The starting design is a 115-residue nanobody with no reliably predicted position on its target, small ribosomal subunit protein uS10. Nothing here is measured in a lab: structures and outcomes alike are computed. Residues are numbered sequentially along each chain, not by an antibody scheme.

Target: MENSNLSKLKNKIRIILRSYHYKNIIEAVNNIMSIAFKTGSVFKGPVPLPVIKKKFAVNRSPHSDKESMDIFEIRIYKRLLDIIQPSPSTVDELKKLNLSSGVDINIII

Starting design: EVQLVESGGGLVQAGESLRLSCAASGSLFKFWFAGWYRQPPGKQREGVAAILLGTDIEYAESVKGRFAISKANAKNTVYLQMNSLRPEDTAVYYCKVDIDSPVYWGQGTQVTVSS

Predicted starting complex, target first:
Amino acid sequence: MENSNLSKLKNKIRIILRSYHYKNIIEAVNNIMSIAFKTGSVFKGPVPLPVIKKKFAVNRSPHSDKESMDIFEIRIYKRLLDIIQPSPSTVDELKKLNLSSGVDINIII
Amino acid sequence: EVQLVESGGGLVQAGESLRLSCAASGSLFKFWFAGWYRQPPGKQREGVAAILLGTDIEYAESVKGRFAISKANAKNTVYLQMNSLRPEDTAVYYCKVDIDSPVYWGQGTQVTVSS
Repeated sequence: MENSNLSKLKNKIRIILRSYHYKNIIEAVNNIMSIAFKTGSVFKGPVPLPVIKKKFAVNRSPHSDKESMDIFEIRIYKRLLDIIQPSPSTVDELKKLNLSSGVDINIII
Repeated sequence: EVQLVESGGGLVQAGESLRLSCAASGSLFKFWFAGWYRQPPGKQREGVAAILLGTDIEYAESVKGRFAISKANAKNTVYLQMNSLRPEDTAVYYCKVDIDSPVYWGQGTQVTVSS
């Protein structure tokens, strides 16, 4: 009983995705879910983590003599997804996964 | 706490159709994933059909063109329409739904296809 539960916990992969691009992170999440689904692995999530917003005031001086400042906002989207008892084929497919540029993947075991 | 209730399974002849339903009790929800899995006799559980984020749909290659997954958000229900059934589709079918926090599985419904 306890050994079975410990093995189950030991065989969990946690995936954290980060991106500045909302559409890219959604595509990445769908790709990972598709891989897990097709290879028979169980997963939890995706869980949207808090969006980090950073604002910058930038003095843009176009040739037209504009004096107003532009306000830029950078958003960092994060998603968390756990794959439970990943099969060897799930791991192999995840290693082959090519995410869109601008998506950072962090895998925690 | 959400509970999932599958229904619609049974015994059918090859070539016939069945429609499985998975009704979620309790709350209004948006789910991140909803899918059907099956476990054939003596085999590992395998994925059948899923609705992903952005309404993307995935099917196992063996059921593509024959099965259709859908959802009715107003009823908190996910459906699996199974057409042109074959004896190899015989399995216990489970639904799985991921909502904000915990993953929910149904208890399973038996589908038996005789030749």

Each trial edits the best design so far, which I call the template. We begin with Phe33Glu, which trades a CDR1 aromatic ring, whose partners we cannot yet assign, for an acid. Against the template, the variant is predicted to bind more weakly. Its placement is also uncertain, so contacts cannot explain the loss.

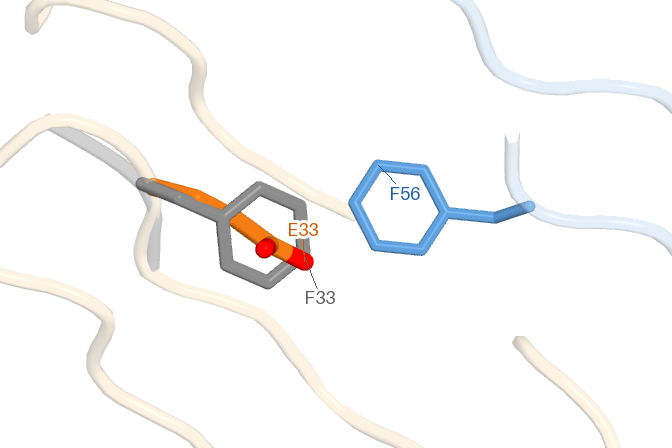
Phe33Glu near target Phe56, with the old binder laid onto the new pose, the old side chain gray, the new one orange and the target blue. Dashes in these pictures mark polar contacts in a single prediction; the text follows the consensus of the predictions, so the two can differ.

Leu53Ser puts a small hydroxyl side chain in place of a CDR2 leucine, again with no assignable partners. The prediction is that it likely has little effect on binding. The nanobody still has no settled position to interpret, and leucine stays.

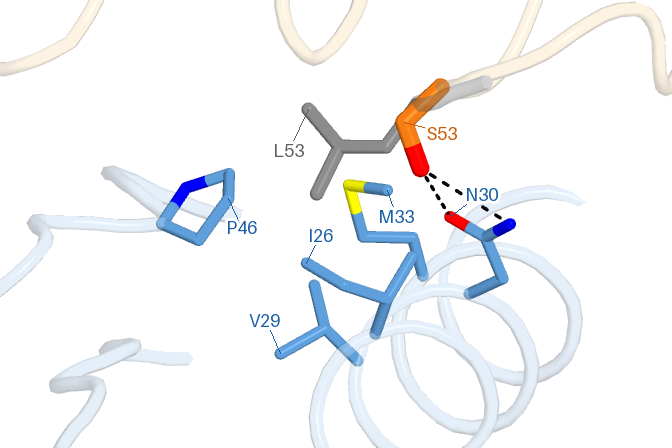
Leu53Ser with target Ile26, Val29, Asn30, Met33 and Pro46.

Glu58Leu + Asp98Arg + Asp100Glu changes an acid in CDR2 and two in CDR3, none with dependable contacts. Predicted binding is weakened relative to the template. The pose remains unresolved, and the three effects cannot be separated.

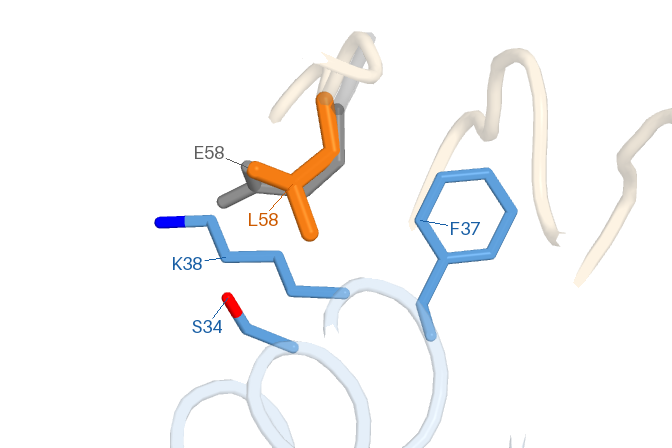
Glu58Leu with target Ser34, Phe37 and Lys38.

Asp98Asn turns one of those unplaced CDR3 acids into an amide of similar size. As modelled, this leaves the nanobody better at binding, and it becomes the template. A definite pose emerges against a target helix and the loop after it, with Asn98 hydrogen bonding to the backbone of target Phe43 and Gly45. An amide can donate hydrogen bonds to backbone carbonyls where a carboxylate cannot, which probably explains the gain.

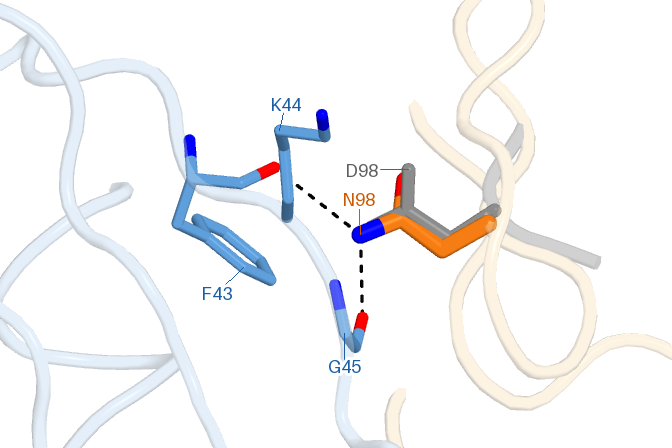
Asp98Asn with target Phe43, Lys44 and Gly45.

Ala50Trp + Leu52His + Asp56Gln alters CDR2 where it faces the helix. Ala50 rests on target Phe37, Leu52 lies against target Asn30 and Met33, and Asp56 hydrogen bonds to that Asn30. Predicted recognition is far poorer, and the pose becomes uncertain again. Tryptophan may be too bulky and histidine too polar, but this trial isolates neither.

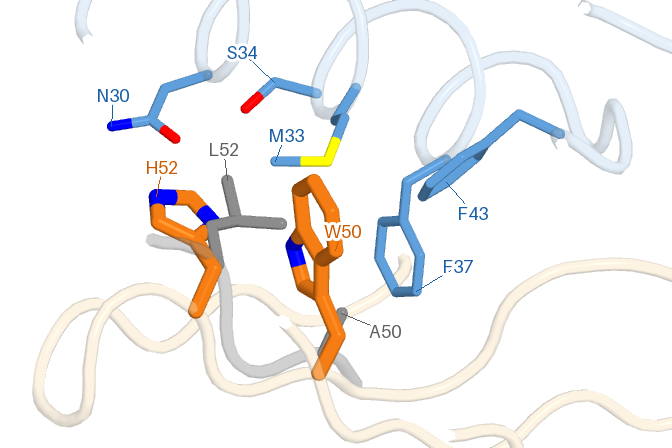
Ala50Trp + Leu52His with target Asn30, Met33, Ser34, Phe37 and Phe43.

Ala50Leu alone enlarges the side chain resting on target Phe37. This variant is predicted to bind more weakly than the template. Leu50 reaches target Phe43 as well as Phe37, but the binder's Phe33 leaves that Phe37 and picks up target Pro46. The added bulk seems to displace a useful neighbor.

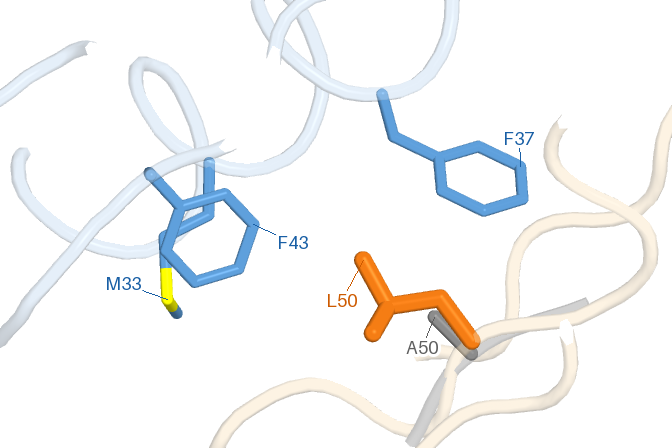
Ala50Leu with target Met33, Phe37 and Phe43.

Next comes Trp32Asn + Phe33Met + Val103Ile. Trp32 covers target Pro46 and Pro48, Phe33 nestles among target Met33, Phe37 and Phe43, and Val103 in CDR3 leans on target Lys44. By the computation, the combination likely diminishes binding. Asn32 touches target Pro46 and bonds to its backbone, Ile103 keeps the lysine contact, and the new methionine retains only target Phe43. I suspect the lost aromatic packing, though the edits are confounded.

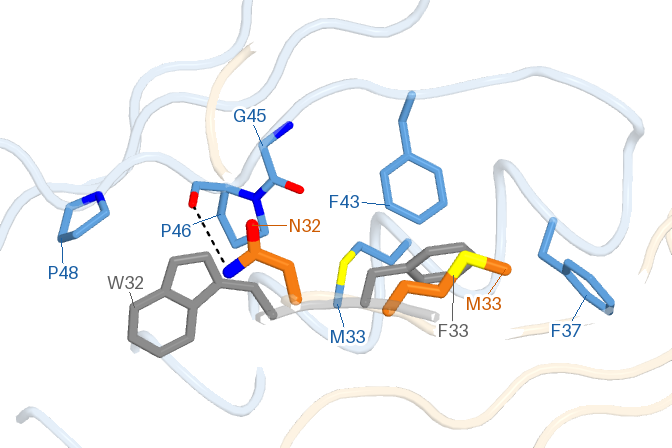
Trp32Asn + Phe33Met with target Met33, Phe37, Phe43, Pro46 and Pro48.

Glu58Thr shortens a CDR2 residue that hydrogen bonds to target Ser34, lies against Ser34 and Phe37, and forms a salt bridge with target Lys38. Predicted binding improves, and the edit joins the template. Thr58 keeps the hydrogen bond and the ring contact, although the salt bridge goes and binder Lys64 now sits near the like-charged Lys38. Charge would hardly suggest a gain, so perhaps a compact, less flexible side chain fits the helix better.

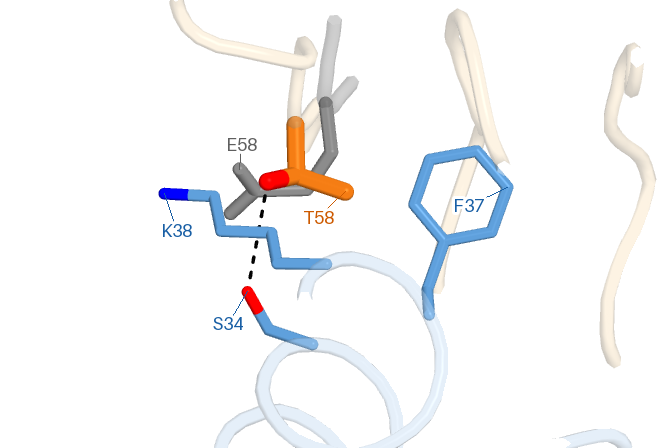
Glu58Thr with target Ser34, Phe37 and Lys38.

Trp32Ile replaces the CDR1 indole over target Pro46 and Pro48 with a smaller, branched group. The modelled nanobody appears no better or worse at binding, so the template stands. Ile32 contacts target Gly45 and Pro46, suggesting that the reach to Pro48 is dispensable.

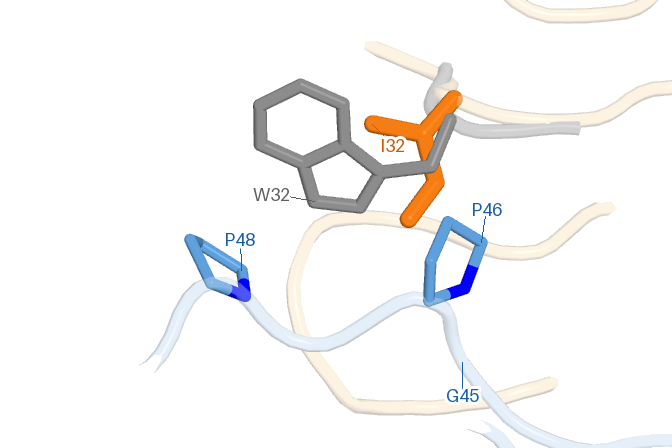
Trp32Ile with target Gly45, Pro46 and Pro48.

Trp32Thr + Asp56Lys + Ile57Leu changes the same tryptophan, the aspartate bonded to target Asn30, and a CDR2 isoleucine with no persistent partner. Predicted recognition is better, and all three edits carry forward. Thr32 stays against target Pro46 and hydrogen bonds to the backbone of target Gly45. Lys56 only grazes target Asn30 and Asn31, and Leu57 finds no lasting contact. The new backbone bond is a plausible cause, but no variant tests threonine alone.

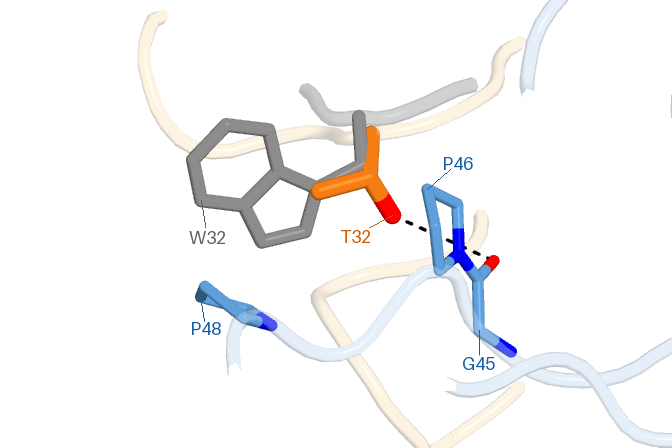
Trp32Thr with target Gly45, Pro46 and Pro48.

Phe33Leu swaps the ring among target Met33, Phe37 and Phe43 for an aliphatic side chain. Against the template, the variant is predicted to bind far more weakly. Leu33 keeps target Met33 and Phe43 but exchanges Phe37 for Pro46, while binder Lys56 settles against target Asn30. Hydrophobicity alone seems insufficient here: spanning this patch probably takes the ring's length and flat face.

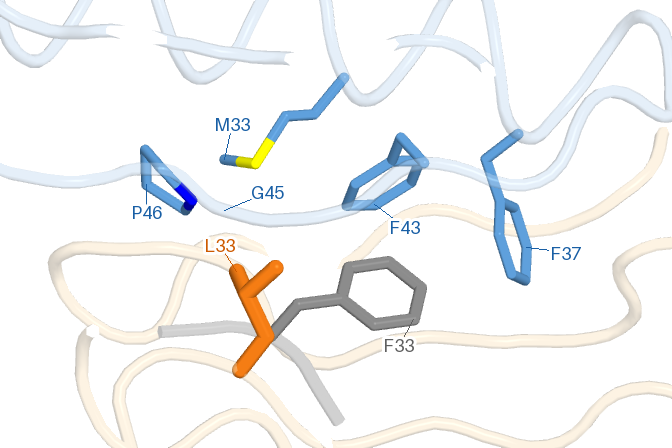
Phe33Leu with target Met33, Phe37, Phe43 and Pro46.

Val103Gln puts a longer, polar side chain where valine meets target Lys44. The computation suggests essentially no effect on binding, and valine stays. Gln103 holds the same contact, while binder Tyr37 and Trp105 pick up target Val42 without evident benefit. This position looks tolerant.

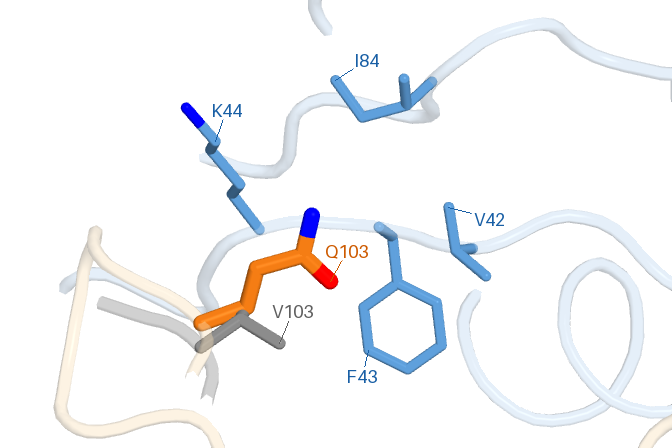
Val103Gln with target Val42, Phe43, Lys44 and Ile84.

Phe33Val + Asn98Gln + Ser101Tyr changes the ring in the hydrophobic patch, the amide bonded to the target loop, and a CDR3 serine that brushes target Lys44, Gly45 and Val47. Predicted binding is greatly weakened. Tyr101 lies against target Lys44, Val47, Leu80 and Asp82, hydrogen bonding to the last. However, Val33 keeps only target Phe43, Gln98 bonds only to target Gly45, and binder Thr32, Leu52 and Leu53 lose some of their former packing. New contacts at the rim apparently cannot offset a disturbed center, though no single edit can be blamed.

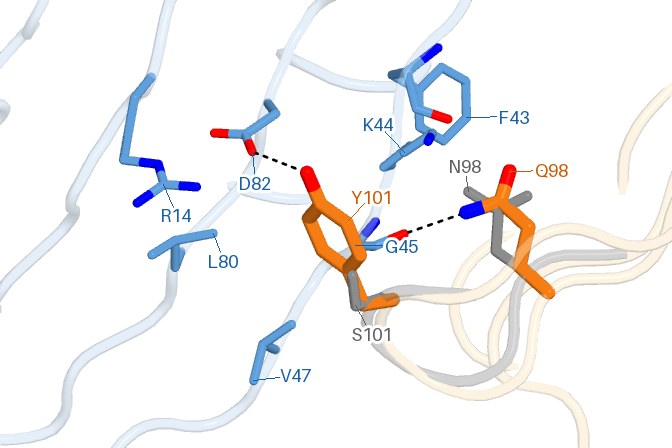
Asn98Gln + Ser101Tyr with target Phe43, Lys44, Gly45, Val47, Leu80 and Asp82.

Tyr59Phe removes the hydroxyl from a CDR2 residue that only skims target Lys38. As modelled, the nanobody binds about as well as before, and the template is unchanged. Phe59 is just as marginal, so the hydroxyl probably contributes little. Binder Trp105 again gains contact with target Val42.

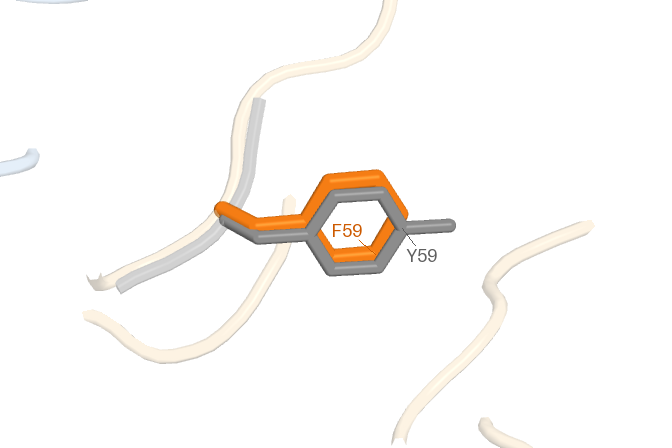
Tyr59Phe, with no target residue near enough to draw.

Leu52His, now by itself, puts an imidazole where leucine meets target Asn30 and Met33. Predicted recognition is far poorer. His52 keeps only the methionine, binder Phe33 loses that same partner, and binder Leu53 loses target Val29. Fresh contacts from Lys56 to target Asn30 and from Thr58 to target Lys38 do not compensate. A polar, rigid ring probably unsettles the hydrophobic packing around it.

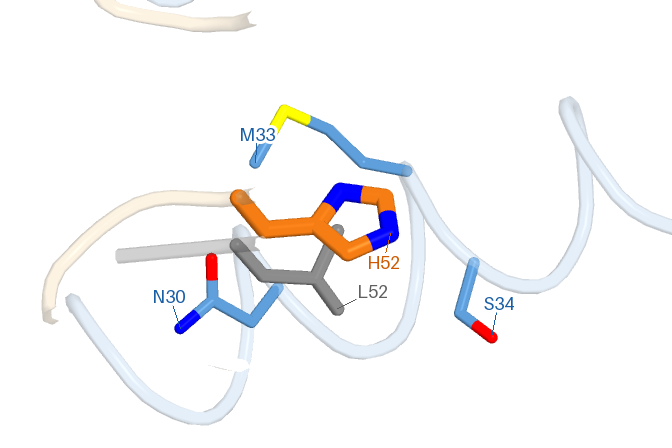
Leu52His with target Asn30, Met33 and Ser34.

Ala50Pro + Leu53Ile + Lys96Leu spans CDR2 and CDR3. Ala50 sits on target Phe37, and Lys96 bonds to the backbone of target Phe43. Leu53 fits among target Ile26, Val29, Met33 and Pro46, its own backbone bonded to target Asn30. The variant is predicted to bind far more weakly than the template. The pose shifts: Pro50 still meets target Phe37, but Ile53 has no stable partner and Leu96 touches target Val42 instead, with new contacts elsewhere reaching target Gly40 and Ser89. Leucine cannot make lysine's side-chain hydrogen bond, and proline or the altered branching may distort CDR2, but their shares are unknown.

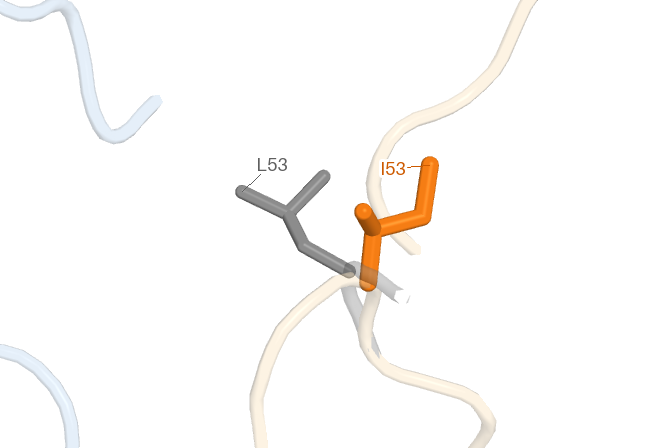
Leu53Ile, with the old binder laid onto the new pose and no target residue near enough to draw.

The best design overall carries Trp32Thr + Asp56Lys + Ile57Leu + Glu58Thr + Asp98Asn. It is predicted to bind far better than the start, with a confidently modelled interface.

Final design: EVQLVESGGGLVQAGESLRLSCAASGSLFKFTFAGWYRQPPGKQREGVAAILLGTKLTYAESVKGRFAISKANAKNTVYLQMNSLRPEDTAVYYCKVNIDSPVYWGQGTQVTVSS

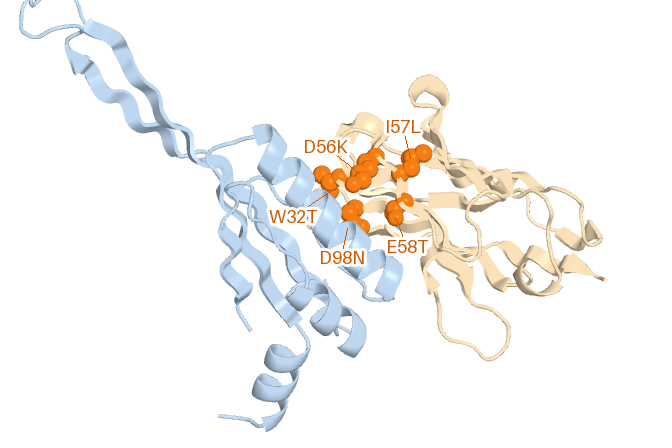
The final complex, with the target pale blue, the binder pale orange and side chains that differ from the start as orange spheres.

The predictions favor a binder that covers the target's hydrophobic patch at Met33, Phe37 and Phe43 while hydrogen bonding to the adjacent loop backbone. On the binder, the packing calls for an aromatic Phe33, a small Ala50 that leaves it room, and aliphatic Leu52 and Leu53 along the helix. Compact Thr58 bonds to target Ser34 and joins framework Tyr37 against target Phe37. The loop backbone at target Phe43 and Gly45 suits hydrogen bond donors, most clearly the neutral amide of Asn98, accompanied by Thr32, Lys96 and the backbone of Asp100. The preferences at binder positions 32, 53 and 96 are less certain, resting on contacts and combined edits, while 59 and 103 tolerate the single edits tried.

The predictions argue against an acid at binder position 98, losing the ring at 33, added bulk at 50 and histidine at 52. They also give no reason to chase extra contacts at the rim, or to preserve a salt bridge for its own sake, at the expense of a close fit in the center.